Biochemist: The target is a FIMAH domain-containing protein from Acrocarpospora corrugata, possibly just one domain of it: MQTVQTVKFSLWTSTDEISALIDRFKAERKLTPAAAVKLQVRSARVMVSEDKGRERDKKKIVKKLERFVEAVNDPKIVSDAQIKATLLRDANALIVENGGTPEN

The starting binder is a nanobody, numbered sequentially along its chain: EVQLVESGGGLVQAGGSLRLSCAASGRTFSILAMGWFRQAPGKERTFVARISWKSGRTYYADSVKGRFTISRDNAKNTVYLQMNSLKPEDTAIYYCAAKDEYSTRPIPNYWGQGTQVTVSS

The predicted pose of the binder on its target:
């Protein structure tokens, strides 16, 4: 793969960057305040496990990221296809980083 | 739409220190993360350090942990890389990188031109 051969990086995102995206989508009125709260609650739970920084917490991080992905896939929470794709891209990258297998 | 300009590179003896700076300009309000990559001659560009723009959370490659520190000055839209205990293997072109909210991939979408760091033994 050309990206792996020319630029070495596994991940260029984090949970707090996802949190910043949710705030911007709310400010742009592409998410309702209620939807943004639901997503932010789930991203905050991921950050708690990340702050512990222990290897054994990676499975908890994956489970919490999977709950975030479930909310992103709920059309009552995220109806805009482009926003959905952006949030899934970053969340799935974090799942892979923590040893999980992304749903899609 | 975002321009990145690195500075602070140079020649230094092993064991020495350098501080790199990267100033961002343009549509900086959309930046989610900034950081540094490096590329030695004949090798792939590799990750060095990253800082998340909102929270200030930092990430490092294993090869630089404990020696390099990334920090930011949000008022100046600038990130810094403090490089201590430099080794000859740290010799590379150091590239500032950024990702914004409009990127569709989990990789940087803005790059600086690079600044040379040379560590002599």
């Amino acid at each position: 793969m050309q990206t792996v051969q020319t630029v070495k990086f596994s991940l260029w995102t984090s949970t707090d960057e996802i949190s910043a995206l949710i705030d911007r989508f709310k400010a742009e009125r592409k998410l309702t305040p209620a939807a943004a709260v639901k997503l932010q609650v789930r991203s905050a739970r991921v950050m708690v496990s990340e702050d512990k920084g222990r290897e054994r917490d990676k499975k908890k991080i994956v489970k919490k990221l999977e709950r975030f992905v479930e909310a992103v896939n709920d059309p009552k929470i995220v109806s805009d296809a482009q926003i959905k794709a952006t949030l899934l891209r970053d969340a799935n990258a974090l799942i892979v980083e923590n040893g999980g297998t992304p749903e899609n | 739409e975002v321009q990145l300009v690195e500075s602070g590179g140079g020649l230094v003896q092993a064991g020495g220190s350098l501080r790199l700076s990267c100033a961002a300009s343009g549509r900086t309000f959309s930046i989610l993360a900034m950081g540094w990559f490096r590329q030695a001659p004949g090798k792939e560009r590799t990750f060095v350090a990253r800082i998340s723009w909102k929270s200030g959370r930092t990430y490092y490659a294993d090869s630089v942990k404990g020696r390099f520190t990334i920090s930011r000055d949000n008022a100046k839209n600038t990130v810094y890389l403090q490089m201590n205990s430099l080794k000859p293997e740290d010799t590379a072109i150091y590239y500032c990188a950024a990702k914004d909210e409009y990127s569709t991939r989990p990789i940087p979408n803005y790059w600086g031109q690079g600044t040379q760091v040379t560590v002599s033994s």

How does it sit?

Structural biologist: Every structure and binding outcome here is a computer prediction, not a measurement. The binder's framework residues F37 and F47 and its CDR3 gather around target W12. Binder R50 and K99 form salt bridges with target E17, while binder K54 pairs with target D23.

Biochemist: Taking that as the reference, what do A33H in CDR1 and K54W in CDR2 do?

Structural biologist: The variant is predicted to bind worse. Binder A33 grazes target W12 and E17, and tryptophan cannot replace K54's salt bridge. With no reliable pose, the new contacts are unknown.

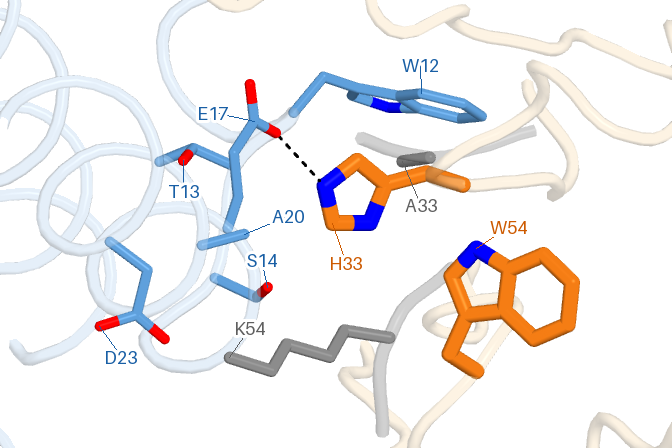
A33H and K54W near target W12, E17 and D23, with old side chains gray, new ones orange and target residues blue. Each close-up shows one of several predicted models, with close polar atoms joined by dashes; some don't hold up in repeat predictions, and the text doesn't count them.

Biochemist: What about L32N in CDR1 with I107S in CDR3?

Structural biologist: Computed binding goes down. Binder L32 rests against target E17, and I107 brushes target F9 and W12. Losing hydrophobic surface may matter, but the variant's placement is uncertain.

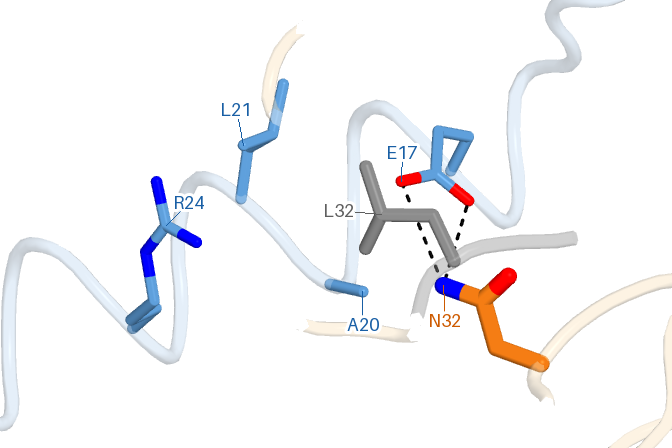
L32N beside target E17, A20, L21 and R24.

Biochemist: And R57Q in CDR2, with T104P and I107P in CDR3?

Structural biologist: Together they are predicted to be damaging. Glutamine lacks the charge that pairs binder R57 with target E50 and D51, and prolines could constrain CDR3. No dependable pose emerges to test either idea.

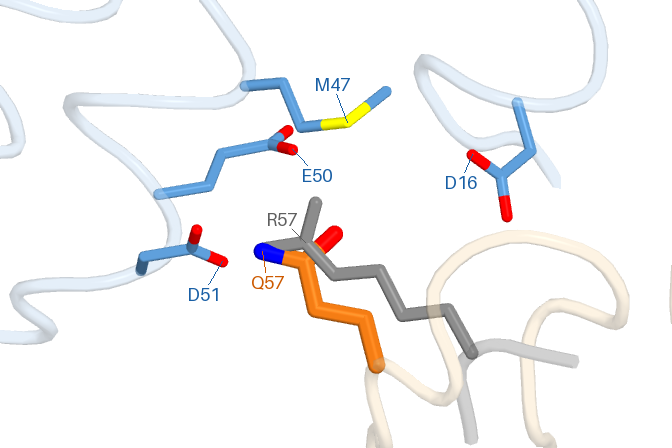
R57Q with target D16, E50 and D51.

Biochemist: How do T104R and P108I fare in CDR3?

Structural biologist: This is expected to be a weaker binder. Arginine might repel target R89, which binder T104 skims, and isoleucine replaces a proline lying against target W12. Again the pose is unresolved.

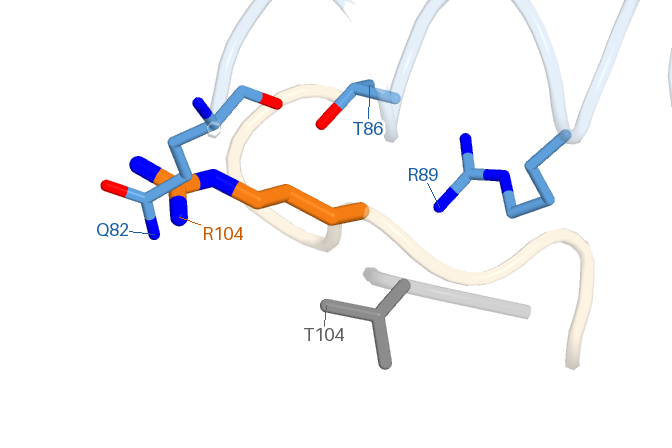
T104R laid onto the earlier design's pose, near target Q82, T86 and R89.

Biochemist: What does K99R in CDR3 do alone?

Structural biologist: It is predicted to be advantageous and becomes the reference. Arginine keeps lysine's contacts with target W12, including the backbone hydrogen bond, but trades target T13 and E17 for a salt bridge with D90. Its longer reach probably suits that acid.

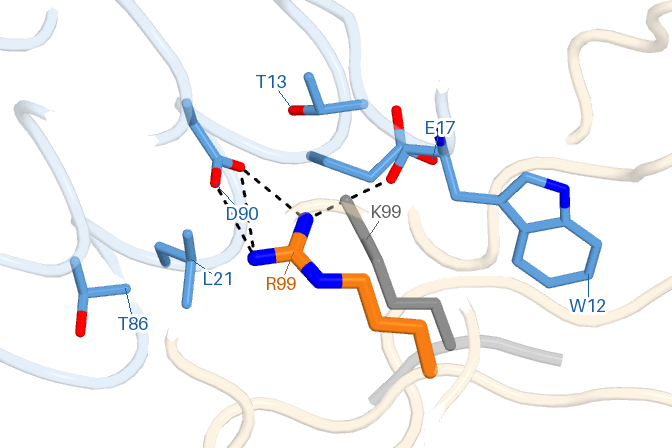
K99R among target W12, T13, E17 and D90.

Biochemist: Next, K54R and Y59W in CDR2, with E101Y in CDR3?

Structural biologist: Computed binding goes up, and all three carry forward. Binder R54 keeps the links to target S19 and D23, and W59 lies against target S14, replacing a hydrogen bond. Y101 trades a salt bridge with target R24 for packing against L21 and R24, and removes a negative charge near target E28. That relief may help, though no edit is isolated.

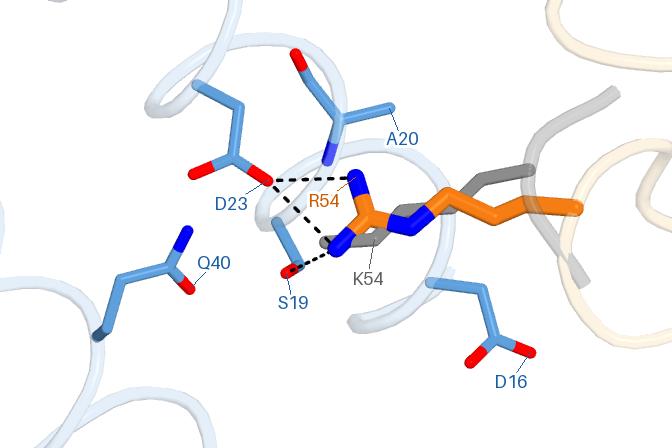
K54R facing target S19, A20 and D23.

Biochemist: Suppose R54M and S55Y in CDR2 come with R99K?

Structural biologist: Predicted binding falls sharply. Binder M54 still touches target A20 but loses S19 and D23, Y55 gives up serine's hydrogen bond to target D16, and K99 loses target D90. Packing seems a poor substitute for these polar links.

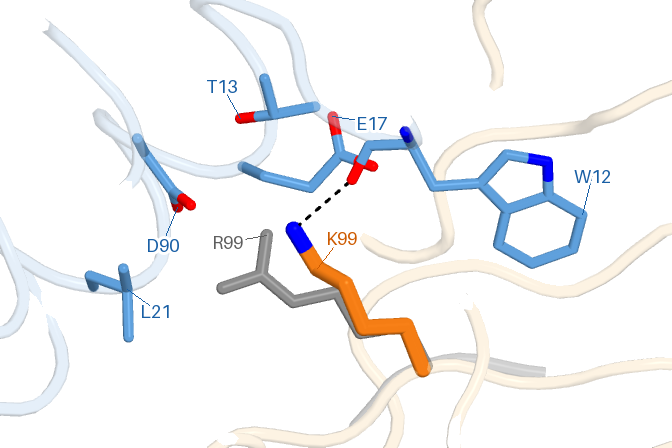
R99K with target W12, E17 and D90.

Biochemist: What happens with F29S and A33N in CDR1?

Structural biologist: The pair is predicted to bind better, giving a new reference. Binder position 29 makes no lasting contact either way. Where alanine simply touches target W12, N33 hydrogen-bonds to its backbone and side chain and to E17. That plausibly outweighs the lost salt bridge between binder R50 and target E17, though F29S may contribute.

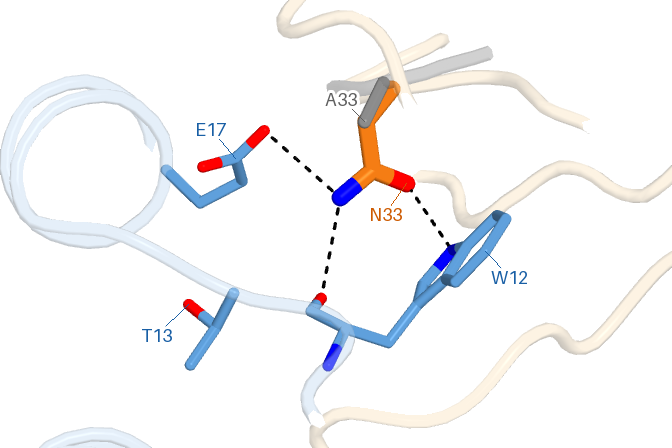
A33N beside target W12, T13 and E17.

Biochemist: Then N33V, with Y102W in CDR3?

Structural biologist: Expect a weaker binder. Binder V33 still contacts target W12 and E17, and W102 still contacts target R24, but both lose their predecessors' hydrogen bonds. Shape alone seems insufficient at one or both sites.

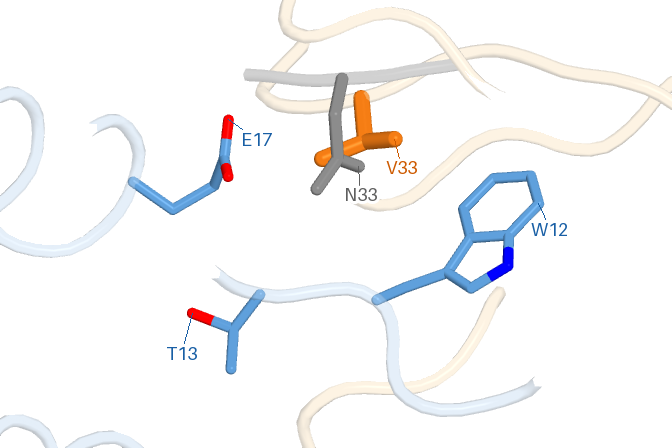
N33V next to target W12, T13 and E17.

Biochemist: How about R99P and T104N in CDR3?

Structural biologist: They are predicted to be very damaging. Binder P99 stays against target W12 but cannot pair with D90. N104 loses threonine's contact with target Q82 and its hydrogen bonds to R89. Either could loosen CDR3's hold on that helix.

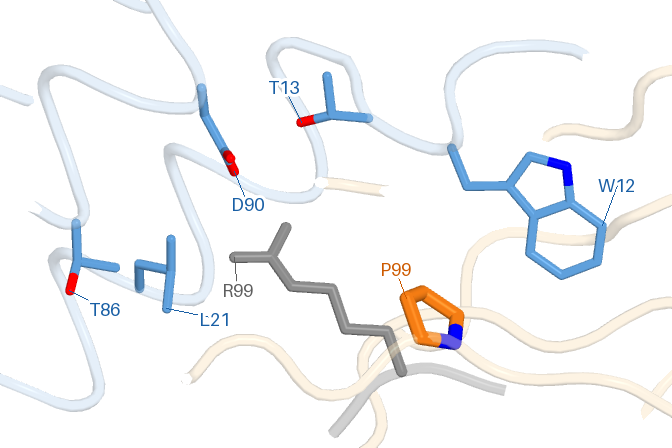
R99P with target W12, T86 and D90.

Biochemist: And G35S in CDR1 with R105K in CDR3?

Structural biologist: Computed binding drops steeply. The pose shifts, and binder N33 and F37 lose contacts with target W12. Binder G35 lies just beside that ring, so even serine may crowd it, although S35 makes no steady contact. K105 keeps a positive charge near target R89.

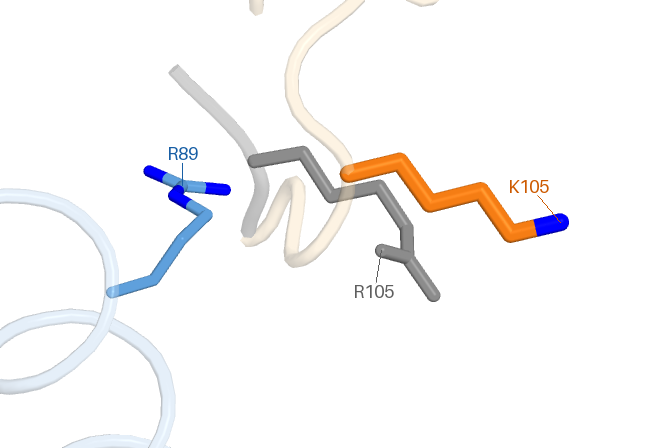
R105K near target R89.

Biochemist: What of R50K in CDR2 and P108E in CDR3?

Structural biologist: The variant is predicted to bind worse. Binder K50 gains a salt bridge with target E17 but loses the hydrogen bond to L11's backbone. E108 pairs with target R89, abandoning proline's contacts with F9 and W12. The new charge pairs apparently fail to compensate.

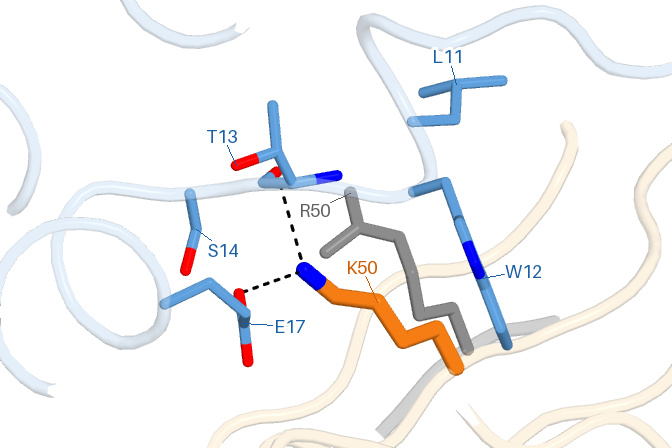
R50K among target L11, W12, T13 and E17.

Biochemist: What follows from S30N in CDR1 and R105T in CDR3?

Structural biologist: This is expected to be a stronger binder, and it takes over as the reference. Binder N30 hydrogen-bonds to target R24, where serine has no stable partner. T105 settles against target F9, removing arginine's positive charge from beside target R89. Both the new contacts and the reduced repulsion could help.

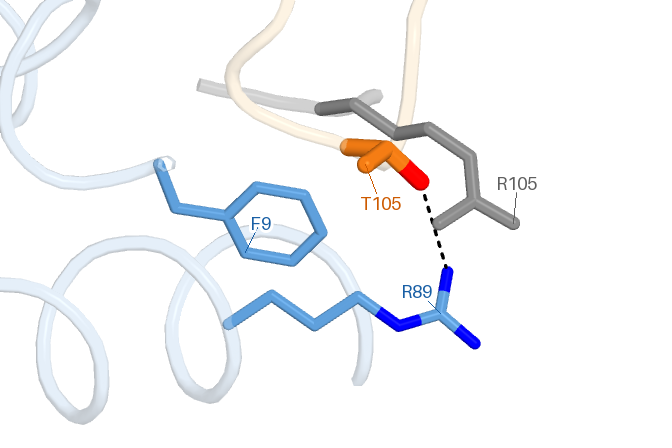
R105T with target F9 and R89.

Biochemist: How do R54S and Y102L turn out?

Structural biologist: They are predicted to bind far worse. Binder S54 only grazes target D16, losing S19, A20 and D23. L102 loses tyrosine's hydrogen bonds to target R24 and E28. Both replacements probably lack the reach and polar tips that this helix suits.

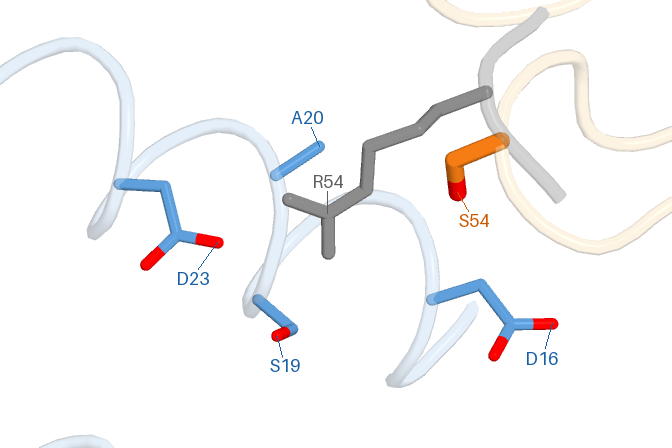
R54S facing target D16, S19, A20 and D23.

Biochemist: And R99H by itself?

Structural biologist: Computed binding goes down a long way. Histidine touches target W12 and R89 but loses the D90 salt bridge, while binder T104 loses contacts along the same helix. Lysine and proline also miss D90, which supports a need for arginine's reach and charge.

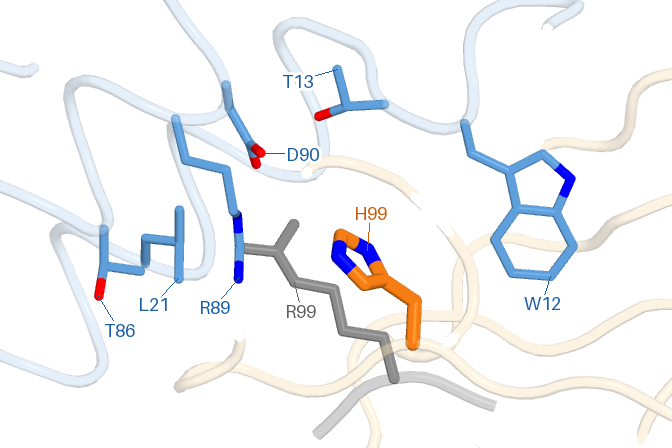
H99, introduced by R99H, near target W12, R89 and D90.

Biochemist: What does G35F do?

Structural biologist: It is predicted to be severely damaging. Unlike glycine, the new ring presses against target F9 and W12, but binder N33 and F47 lose contacts with W12. As with serine, a side chain here seems to disturb how W12 sits.

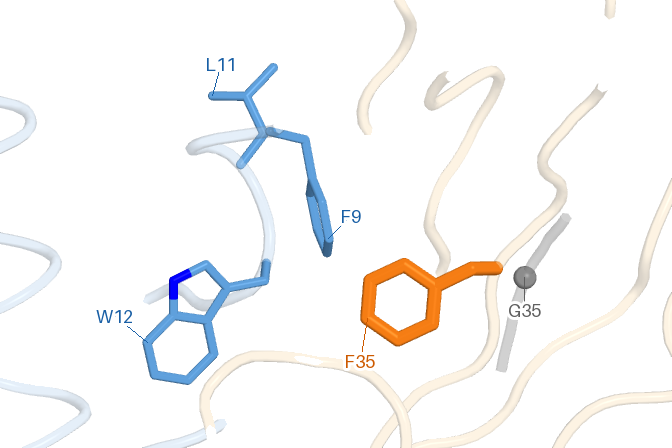
G35F beside target F9, L11 and W12.

Biochemist: And L32G?

Structural biologist: Expect a much weaker binder. Binder L32 lies against target E17 and L21, whereas glycine scarcely reaches E17. The pose moves and binder N33 loses its hydrogen bonds to target W12, suggesting that leucine braces CDR1.

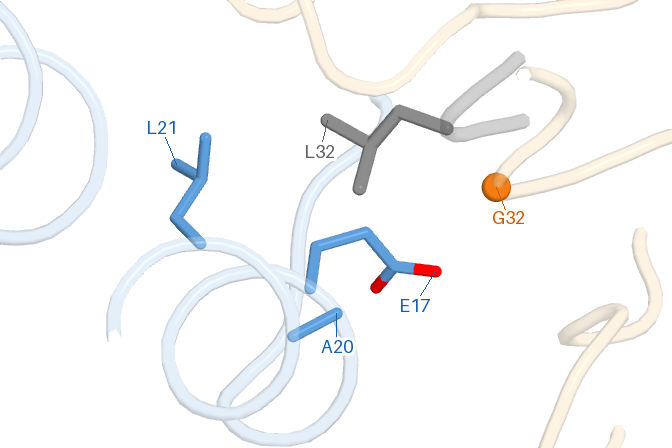
L32G with target E17, A20 and L21.

Biochemist: What about G35K, with A98R and Y102K in CDR3?

Structural biologist: Predicted binding is far poorer. Long, charged side chains replace binder G35 and A98 beside target W12, and the tyrosine linking target R24 and E28 is gone. Crowding is plausible, but there is no trustworthy pose to confirm it.

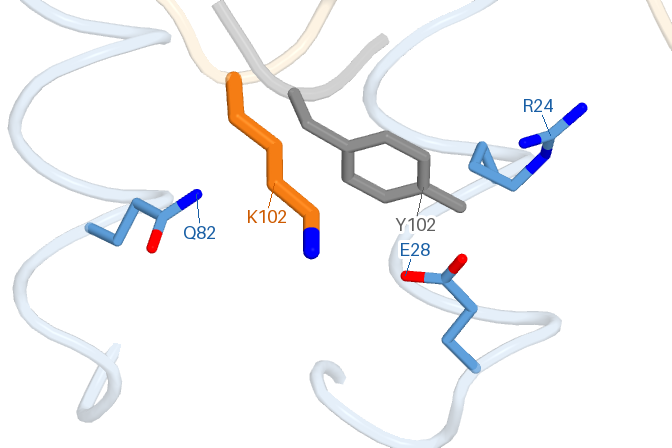
Y102K laid onto the earlier design's pose, near target R24, E28 and Q82.

Biochemist: How do T105S and P106W fare in CDR3?

Structural biologist: Computed binding goes down markedly. Binder S105 loses target F9 and only skims R89. W106 keeps proline's contacts with target T13, R89 and D90 and adds L11, W12 and A93, but also loses F9. Losing F9 or proline's rigidity may matter more than the added surface.

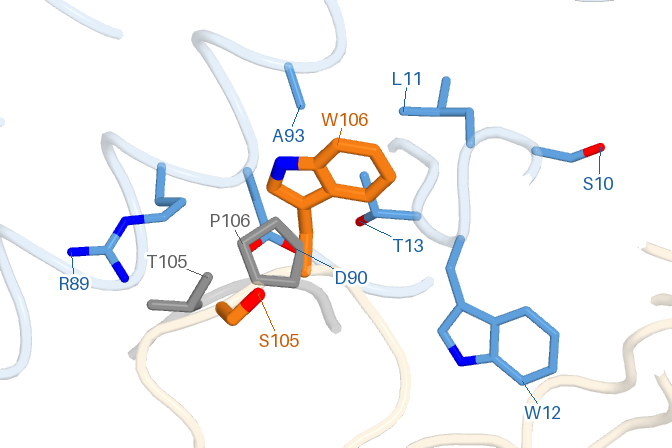
P106W and T105S near target W12, T13, R89 and D90.

Biochemist: Which design comes out best overall?

Structural biologist: The one carrying F29S, S30N, A33N, K54R, Y59W, K99R, E101Y and R105T. It has a confidently modelled interface and is predicted to bind far better than the start: EVQLVESGGGLVQAGGSLRLSCAASGRTSNILNMGWFRQAPGKERTFVARISWRSGRTWYADSVKGRFTISRDNAKNTVYLQMNSLKPEDTAIYYCAARDYYSTTPIPNYWGQGTQVTVSS

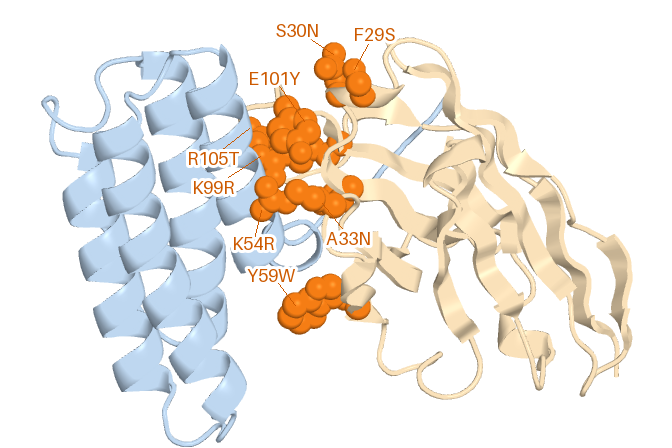
The whole final complex, target pale blue and binder pale orange, with side chains that differ from the start as orange spheres.

Biochemist: So what does this target want from a binder?

Structural biologist: The predictions favor a snug seat for target W12, lined by binder F37, F47, R50 and P108, with asparagine at 33 for hydrogen bonds and glycine at 35 for room. They favor arginine at binder 99 for target D90, and leucine at 32 against target E17 and L21.

Along the target helix from D16 to E28, they favor a long positive side chain at binder 54, tyrosines at 101 and 102, and asparagine at 30. Near target F9 and R89, they favor compact, uncharged residues: threonines at binder 104 and 105, and proline at 106. These preferences mostly come from combined edits, so they are less certain than those at 32, 35 and 99.

They argue against crowding target W12, placing like charges beside target E28 or R89, and giving up well-placed hydrogen bonds or salt bridges just to add bulk.